Side-chain substitutions in a minibinder against a bacterial DUF6917 protein

The binder covers a mixed surface of loops and short strands on a bacterial DUF6917 domain-containing protein. A tryptophan, a cysteine and a valine offer nonpolar contact among charged side chains, and the polar N-terminal segment lies alongside. The binder is a helical protein of 65 residues that meets this surface with its first two helices and the loop between them. All structures and binding outcomes here are computer predictions, not measurements.

Target sequence: MNPQEDGDKLTVTGRLVKILVHRREDRGMSVDEWASRCVRSGEVHELVTTDQHDTTTGARVDRVGFLGFVEISEAGVVDRGDPVVIDGKRVGSVLGFDSCHFPNHYNILIAVDATVTGRELGLTPDMKVSIGPQP

Starting binder: GLARLAAFLDDFFDEGMELIRNGQASKRDLWRFIRQFAQIVRRRFPRSRRLRRQVRRLRRALRAA

The two are predicted to dock like this:
Amino acid sequence: MNPQEDGDKLTVTGRLVKILVHRREDRGMSVDEWASRCVRSGEVHELVTTDQHDTTTGARVDRVGFLGFVEISEAGVVDRGDPVVIDGKRVGSVLGFDSCHFPNHYNILIAVDATVTGRELGLTPDMKVSIGPQP
Amino acid sequence: GLARLAAFLDDFFDEGMELIRNGQASKRDLWRFIRQFAQIVRRRFPRSRRLRRQVRRLRRALRAA
């Protein structure tokens, strides 16, 4: 890998199109084996927080707080560990992905200390979401 | 399994290259992914010639791009 020839990691951006208000203690999501996903402009994906940070293959995620749906504006690659920022405030970092609706829609799991919902964060439609390197 | 992993690698690479062609991703994004994938292959399928050959092929294609 040659950083000067390969370019910088670009930040994915989008906007919230729906805010979610529920949490679950028994959701039953599973973290995908791979730590990266491509996202394209116009795709809609779900943002989900969890305090369960185990990324080993086959790990289940049951405790979740739903944030909302994001429509991607600036495409790119989302990687595990990427900071997730909404309306200028850091929410957490990407834990991984749950592909129950692959290939058209998947859950982007966000590692947090305590689960939180979109209502609890005061999220509203059209707020900007940024995933990846921050300025 | 092995077949799902191989299919995912090809799909990700094709999508990533399209993003690069459109100025929406960089080769660094794909190099990072290929590196992580190679680690999974070494850990879980250390004897798979198919997966090693696939990784080598994609590394070569990315370098040439």

Each variant is made from the running best, initially the starting binder, and compared with it. Only a substitution that improves the prediction is carried forward.

1. D29Y, in the binder's second helix, is predicted to disfavor binding. Asp29 forms a salt bridge with target Lys9 and rests against target Val77, although it also lies near the like charge of target Asp79. Tyrosine replaces this small anion with a large neutral ring, and the variant cannot be placed reliably on the target. The added bulk may be to blame.

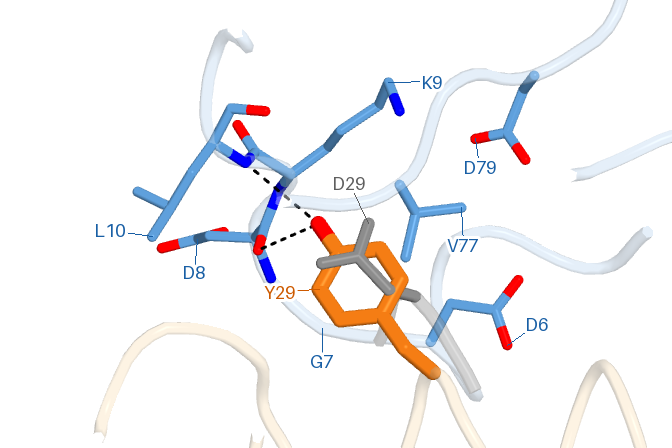
D29Y near target Lys9, Val77 and Asp79, with the old side chain gray, the new one orange and target residues blue. These views use one predicted model apiece and draw its polar contacts as dashes; the text goes by what most predictions agree on, which may be fewer bonds.

2. R44H: a worse binder, by prediction. Arg44, in the binder's second helix, pairs with target Glu33. Histidine is shorter and mostly uncharged at neutral pH, so it probably cannot sustain that salt bridge. No dependable complex emerges.

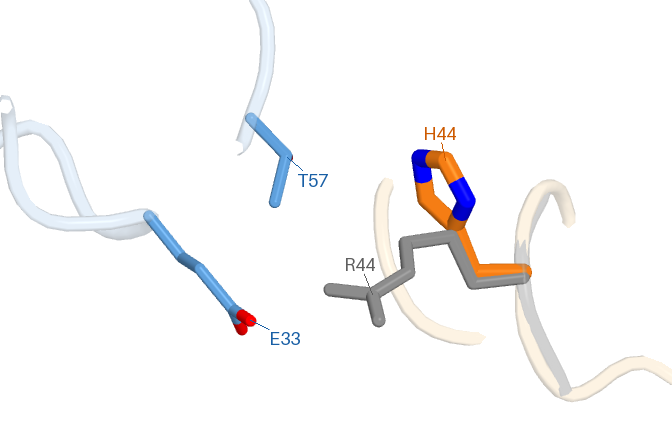
R44H with target Glu33 and Thr57.

3. For A25V, the predicted outcome is a loss of affinity. Ala25, in the binder's loop, only grazes target Leu10 and Val77, and with valine the binding arrangement becomes uncertain. A branched side chain may strain the loop, but such light contacts do not settle the cause.

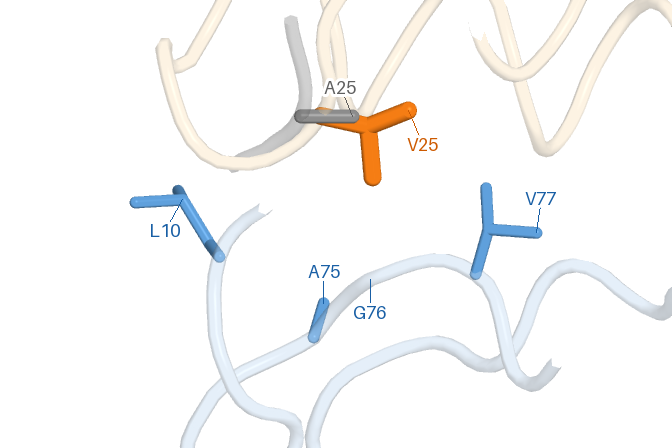
A25V beside target Leu10 and Val77.

4. Here is what F8Q does to this binder: it greatly raises predicted affinity. Phe8, in the binder's first helix, lies against target Trp34 and Arg37. Gln8 keeps the Trp34 contact, reaches target Phe102 and hydrogen-bonds to target Ser99. Binder Arg4 and Ala7 also come to meet Phe102, while some packing at target Ser36 and Cys38 is lost. The amide, which can both donate and accept hydrogen bonds, appears to help seat the helix against this additional target loop. The variant becomes the running best.

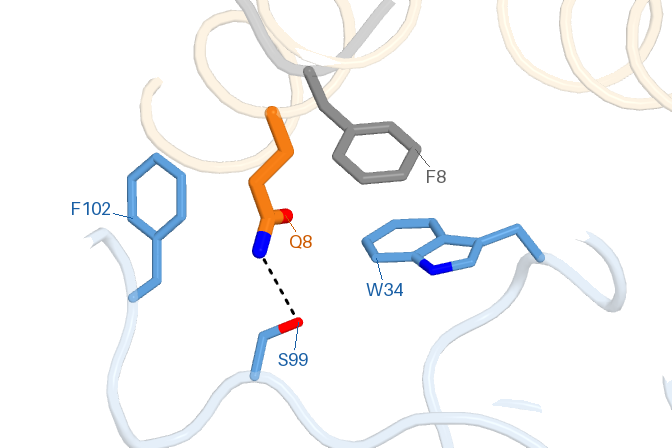
F8Q among target Trp34, Ser99 and Phe102.

5. Within the binder, the D29E change sharply decreases predicted affinity. Asp29 now contacts target Lys9 and Val77 and hydrogen-bonds to the backbone of target Leu10. Glutamate keeps the charge and adds just one methylene group, yet yields no reliable complex. The backbone bond may require the shorter reach of aspartate.

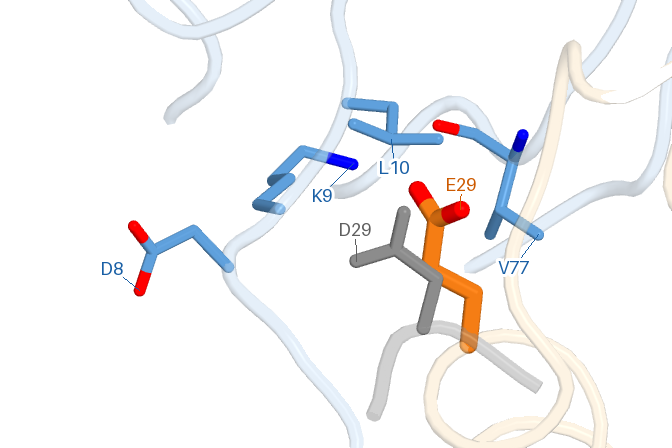
D29E with target Lys9, Leu10 and Val77.

6. R4Q, near the start of the binder's first helix, is predicted to disfavor binding strongly. Arg4 leans on target Phe102, whereas the glutamine variant has no well-defined placement. Arginine's long chain and flat cationic tip often suit aromatic rings, and a shorter, neutral amide may be a poor replacement.

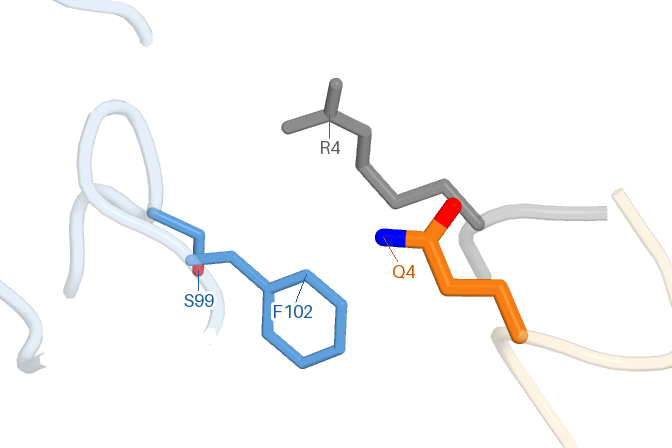
R4Q near target Ser99 and Phe102.

7. L30F: a much worse binder, as modelled. Leu30, in the binder's second helix, makes only marginal contact with target Cys38 and Val77. With phenylalanine, the complex is no longer predicted with confidence. The ring might disturb packing between the binder's helices, though the contacts do not show this.

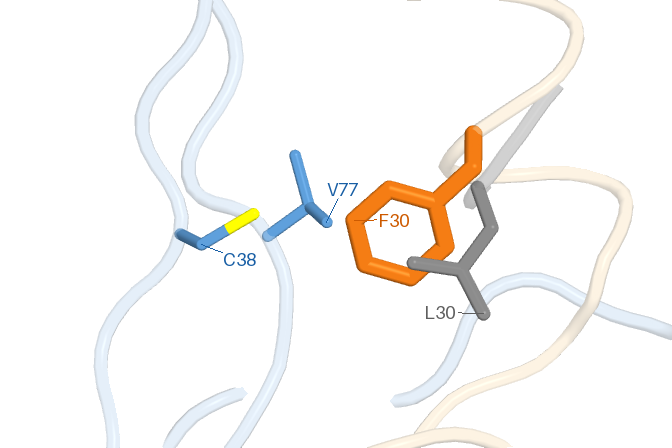
L30F beside target Cys38 and Val77.

8. For I40W, the predicted outcome is a large loss of affinity. Ile40, in the binder's second helix, sits against target Glu33 and Trp34. Tryptophan leaves the binder without a convincing fit, plausibly because its indole is too large for a space that isoleucine already fills.

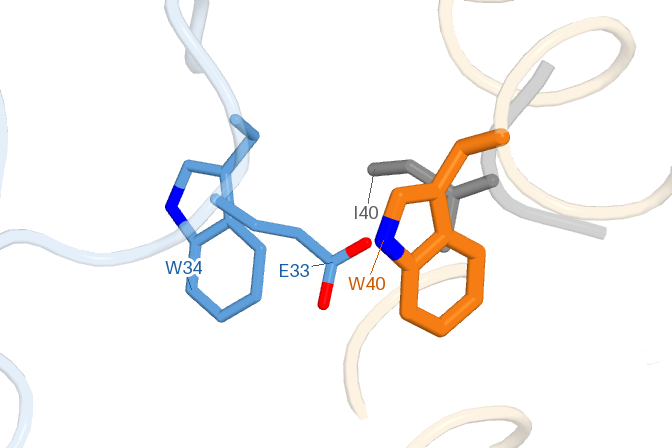
I40W with target Glu33 and Trp34.

9. Here is what F12Q does: it raises predicted affinity. Phe12, in the binder's first helix, contacts target Trp34 and Arg37. Gln12 retains both, adds target Cys38 and hydrogen-bonds to its backbone, which a phenyl ring cannot do. One turn away, binder Gln8 trades its bond to target Ser99 for bonds to Trp34 and Arg37, and binder Leu9 replaces Leu5 against Trp34. The two glutamines seem to satisfy polar groups along this target strand while preserving packing. F12Q joins F8Q in the running best.

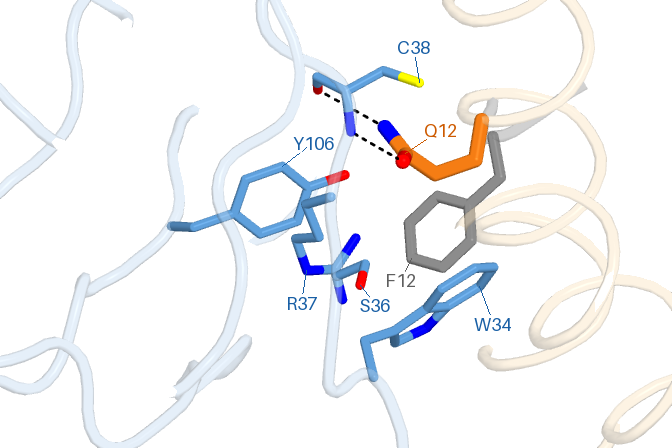
F12Q among target Trp34, Arg37 and Cys38.

10. Within the binder, the Q8L change greatly decreases expected affinity. Gln8 hydrogen-bonds to target Trp34 and Arg37 while touching both Trp34 and target Phe102. Leucine is similar in size but cannot form those bonds, and no trustworthy complex results. Together with the phenylalanine comparison, this suggests that nonpolar contact alone serves this position poorly.

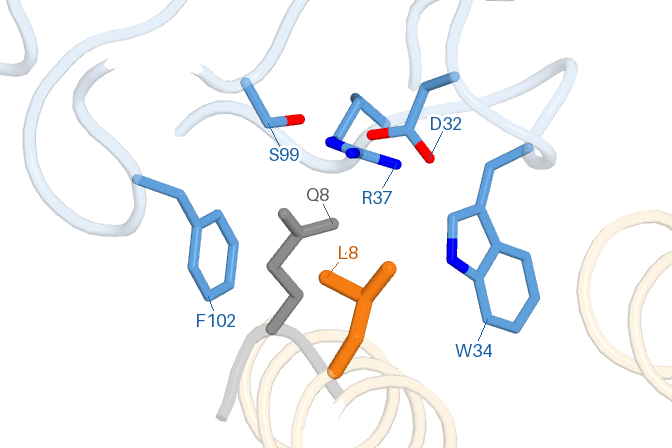
Q8L with target Trp34, Arg37 and Phe102.

11. L5F, in the binder's first helix, is predicted to disfavor binding strongly. Leu5 now only brushes target Glu33 and Trp34, yet the phenylalanine variant cannot be positioned with any certainty. These slight contacts do not explain so large an effect.

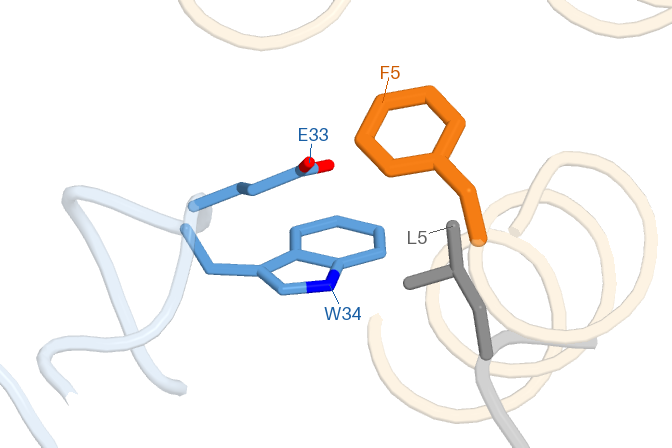
L5F near target Glu33 and Trp34.

12. L5V: essentially no change in predicted binding. The smaller valine keeps only a faint contact with target Glu33. Binder Phe33 picks up packing against target Trp34 as binder Gln8 loses it, and Gln8 regains its bond to target Ser99. These shifts may offset one another, and the running best keeps Leu5.

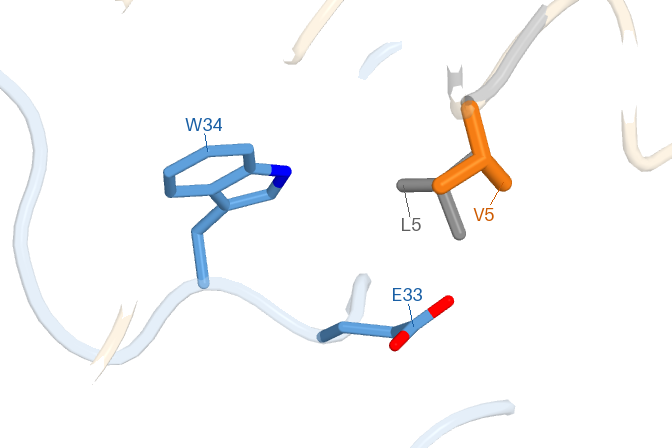
L5V near target Glu33 and Trp34.

13. For Q8E, the predicted outcome is a steep loss of affinity. Binder Glu8 still touches and hydrogen-bonds to target Trp34, but loses target Arg37 and Phe102. Hydrogen bonds from binder Arg4 and Asp11, to target Ser99 and Tyr106 respectively, also disappear. Glutamate has nearly the shape of glutamine, so its charge or its inability to donate a hydrogen bond is the likely cause.

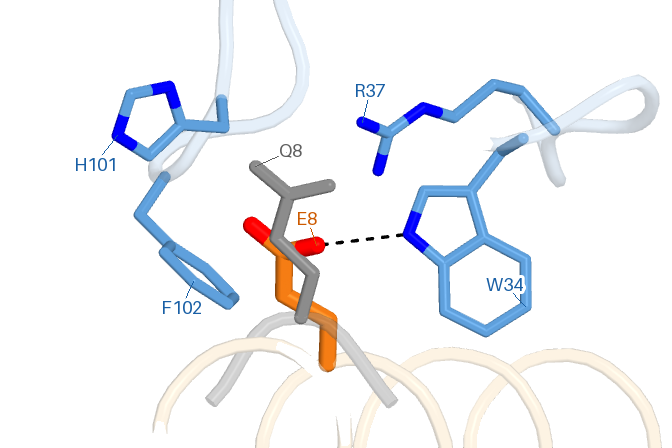
Q8E with target Trp34, Arg37 and Phe102.

14. Here is what E18Q does: it leaves predicted affinity about the same. Glu18, in the binder's first helix, forms a salt bridge with target Arg40. Glutamine stays against that arginine without pairing with its charge, which suggests that this bridge contributes little, as is common where water competes. The substitution is not kept.

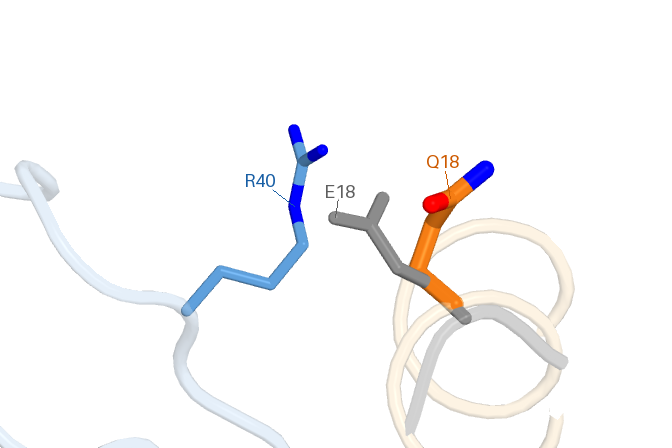
E18Q beside target Arg40.

15. Within the binder, the E15L change markedly decreases predicted affinity. Glu15, in the first helix, makes a salt bridge with target Arg40 and a hydrogen bond to its backbone, but lies near the like charge of target Glu43. Leucine instead presses against target Cys38 and Arg40, and binder Gln8 loses its bonds to target Trp34 and Arg37. The bulky, branched side chain may shift the helix enough to spoil contacts two turns away.

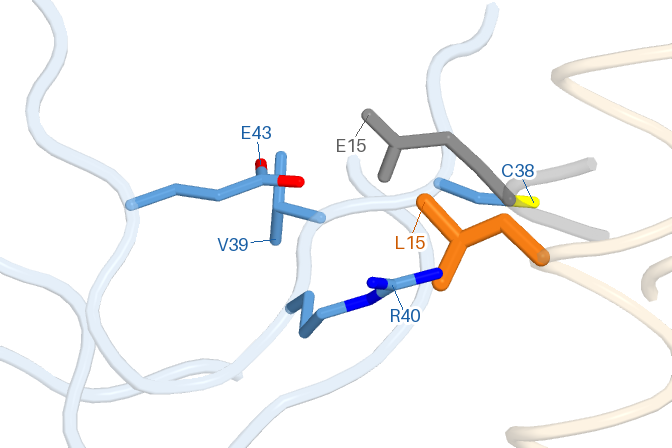
E15L among target Cys38, Arg40 and Glu43.

16. E15A, at the same binder position, is predicted to favor binding. Alanine gives up the polar bonds of Glu15 but still touches target Arg40, which gains a salt bridge with binder Asp11 and loses one with binder Glu18. A methyl group probably relieves the repulsion from target Glu43 without the crowding of leucine. The running best now carries F8Q/F12Q/E15A.

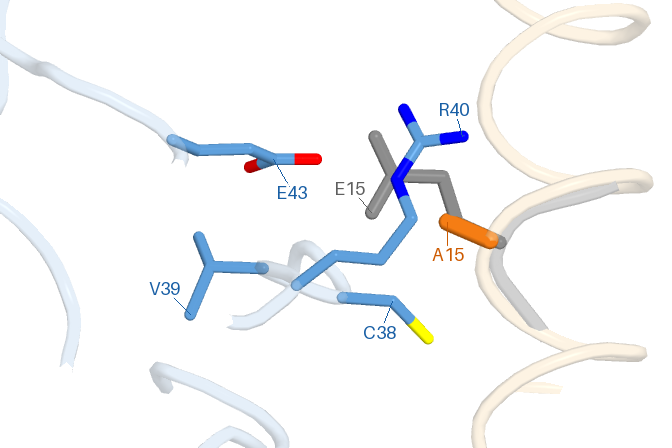
E15A among target Cys38, Arg40 and Glu43.

17. L5Y: no appreciable change in computed binding. In the running best, binder Leu5 again rests on target Trp34, whereas tyrosine only skims target Glu33. Binder Gln8 loses its hold on Trp34, perhaps balanced by a new salt bridge between binder Arg32 and target Asp79. Ring size alone is thus an unlikely explanation for L5F, although the backgrounds differ. Leu5 stays.

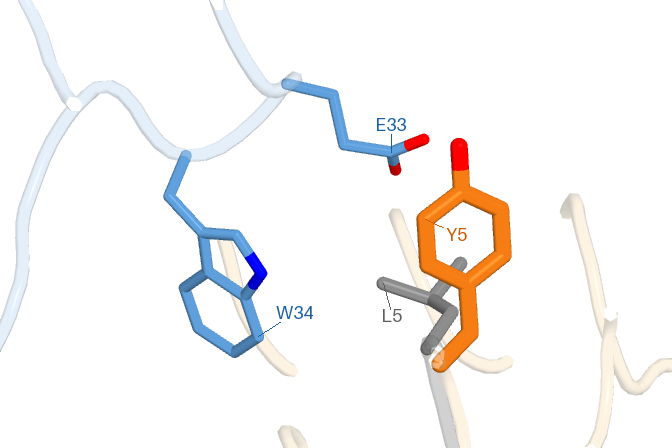
L5Y near target Glu33 and Trp34.

18. For D14Q, the predicted outcome is roughly unchanged affinity. At this position in the binder's first helix, both aspartate and glutamine scarcely reach target Arg40, so the charge appears dispensable. Contacts with the target's N-terminal segment rearrange without evident benefit, and the substitution is not carried forward.

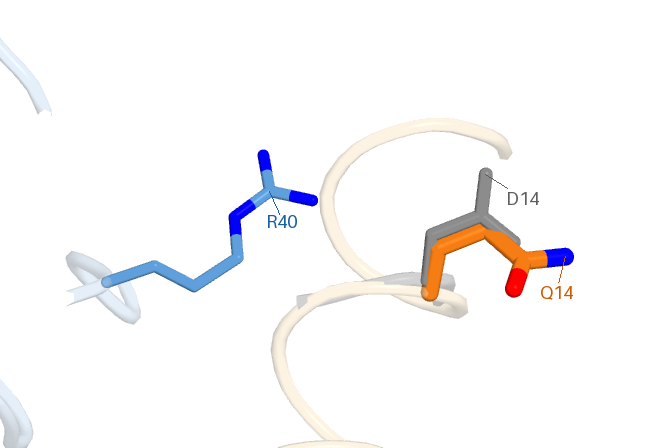
D14Q beside target Arg40.

19. Here is what R28P does: it keeps predicted affinity about level. Binder Arg28 lies along target Glu5, Asp6, Gly7 and the like-charged Lys9, and pairs with target Asp79. Proline retains the first three contacts, while binder Arg32 takes over both the salt bridge and the proximity to Lys9. Proline is probably tolerated because it falls in the first turn of the second helix, where no backbone NH is needed for helical bonding. The running best keeps Arg28.

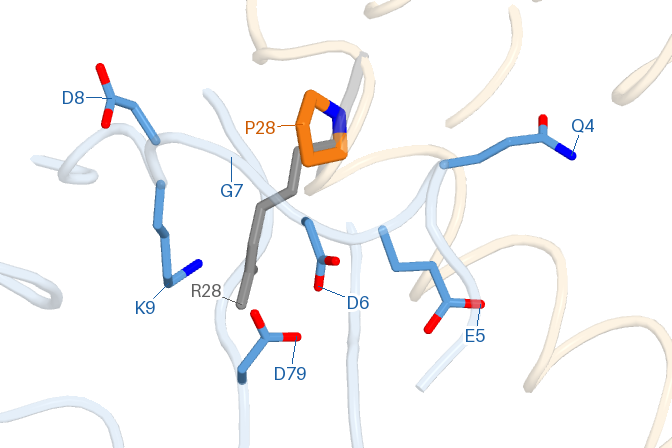
R28P with target Glu5, Asp6, Gly7, Lys9 and Asp79.

The best design overall is F8Q/F12Q/E15A. It is predicted to bind far better than the starting binder, and its interface is modelled with confidence.

Final binder: GLARLAAQLDDQFDAGMELIRNGQASKRDLWRFIRQFAQIVRRRFPRSRRLRRQVRRLRRALRAA

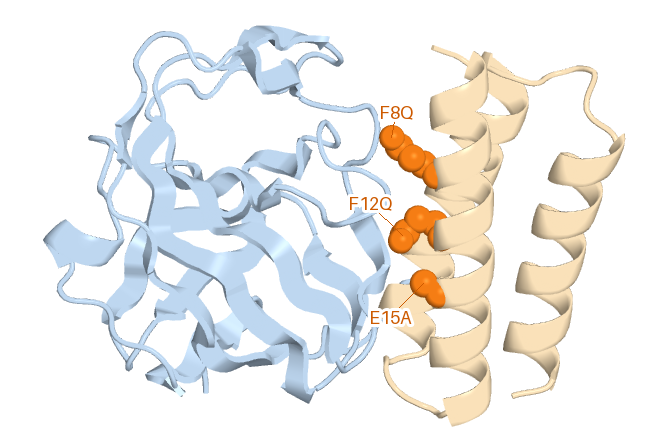
The whole final complex, with the target pale blue, the binder pale orange and the F8Q/F12Q/E15A side chains as orange spheres.

For this target, the predictions favor a first helix that combines packing with hydrogen bonds. Glutamines at binder positions 8 and 12 engage target Trp34, Arg37 and Cys38, a small alanine at binder position 15 lies against target Arg40, and arginine at binder position 4 reaches the target loop bearing Ser99 and Phe102. In the rest of the binder, they favor alanine at 25, a short aspartate at 29 for the backbone of target Leu10, isoleucine at 40 against target Trp34, and arginine at 44 opposite target Glu33.

Binder positions 14, 18 and 28 tolerate the substitutions tried, and position 5 accepts valine or tyrosine but not phenylalanine. The predictions argue against a nonpolar or acidic residue at binder position 8, leucine at 15, larger side chains at 25, 29, 30 and 40, and shorter, neutral replacements for the arginines at 4 and 44.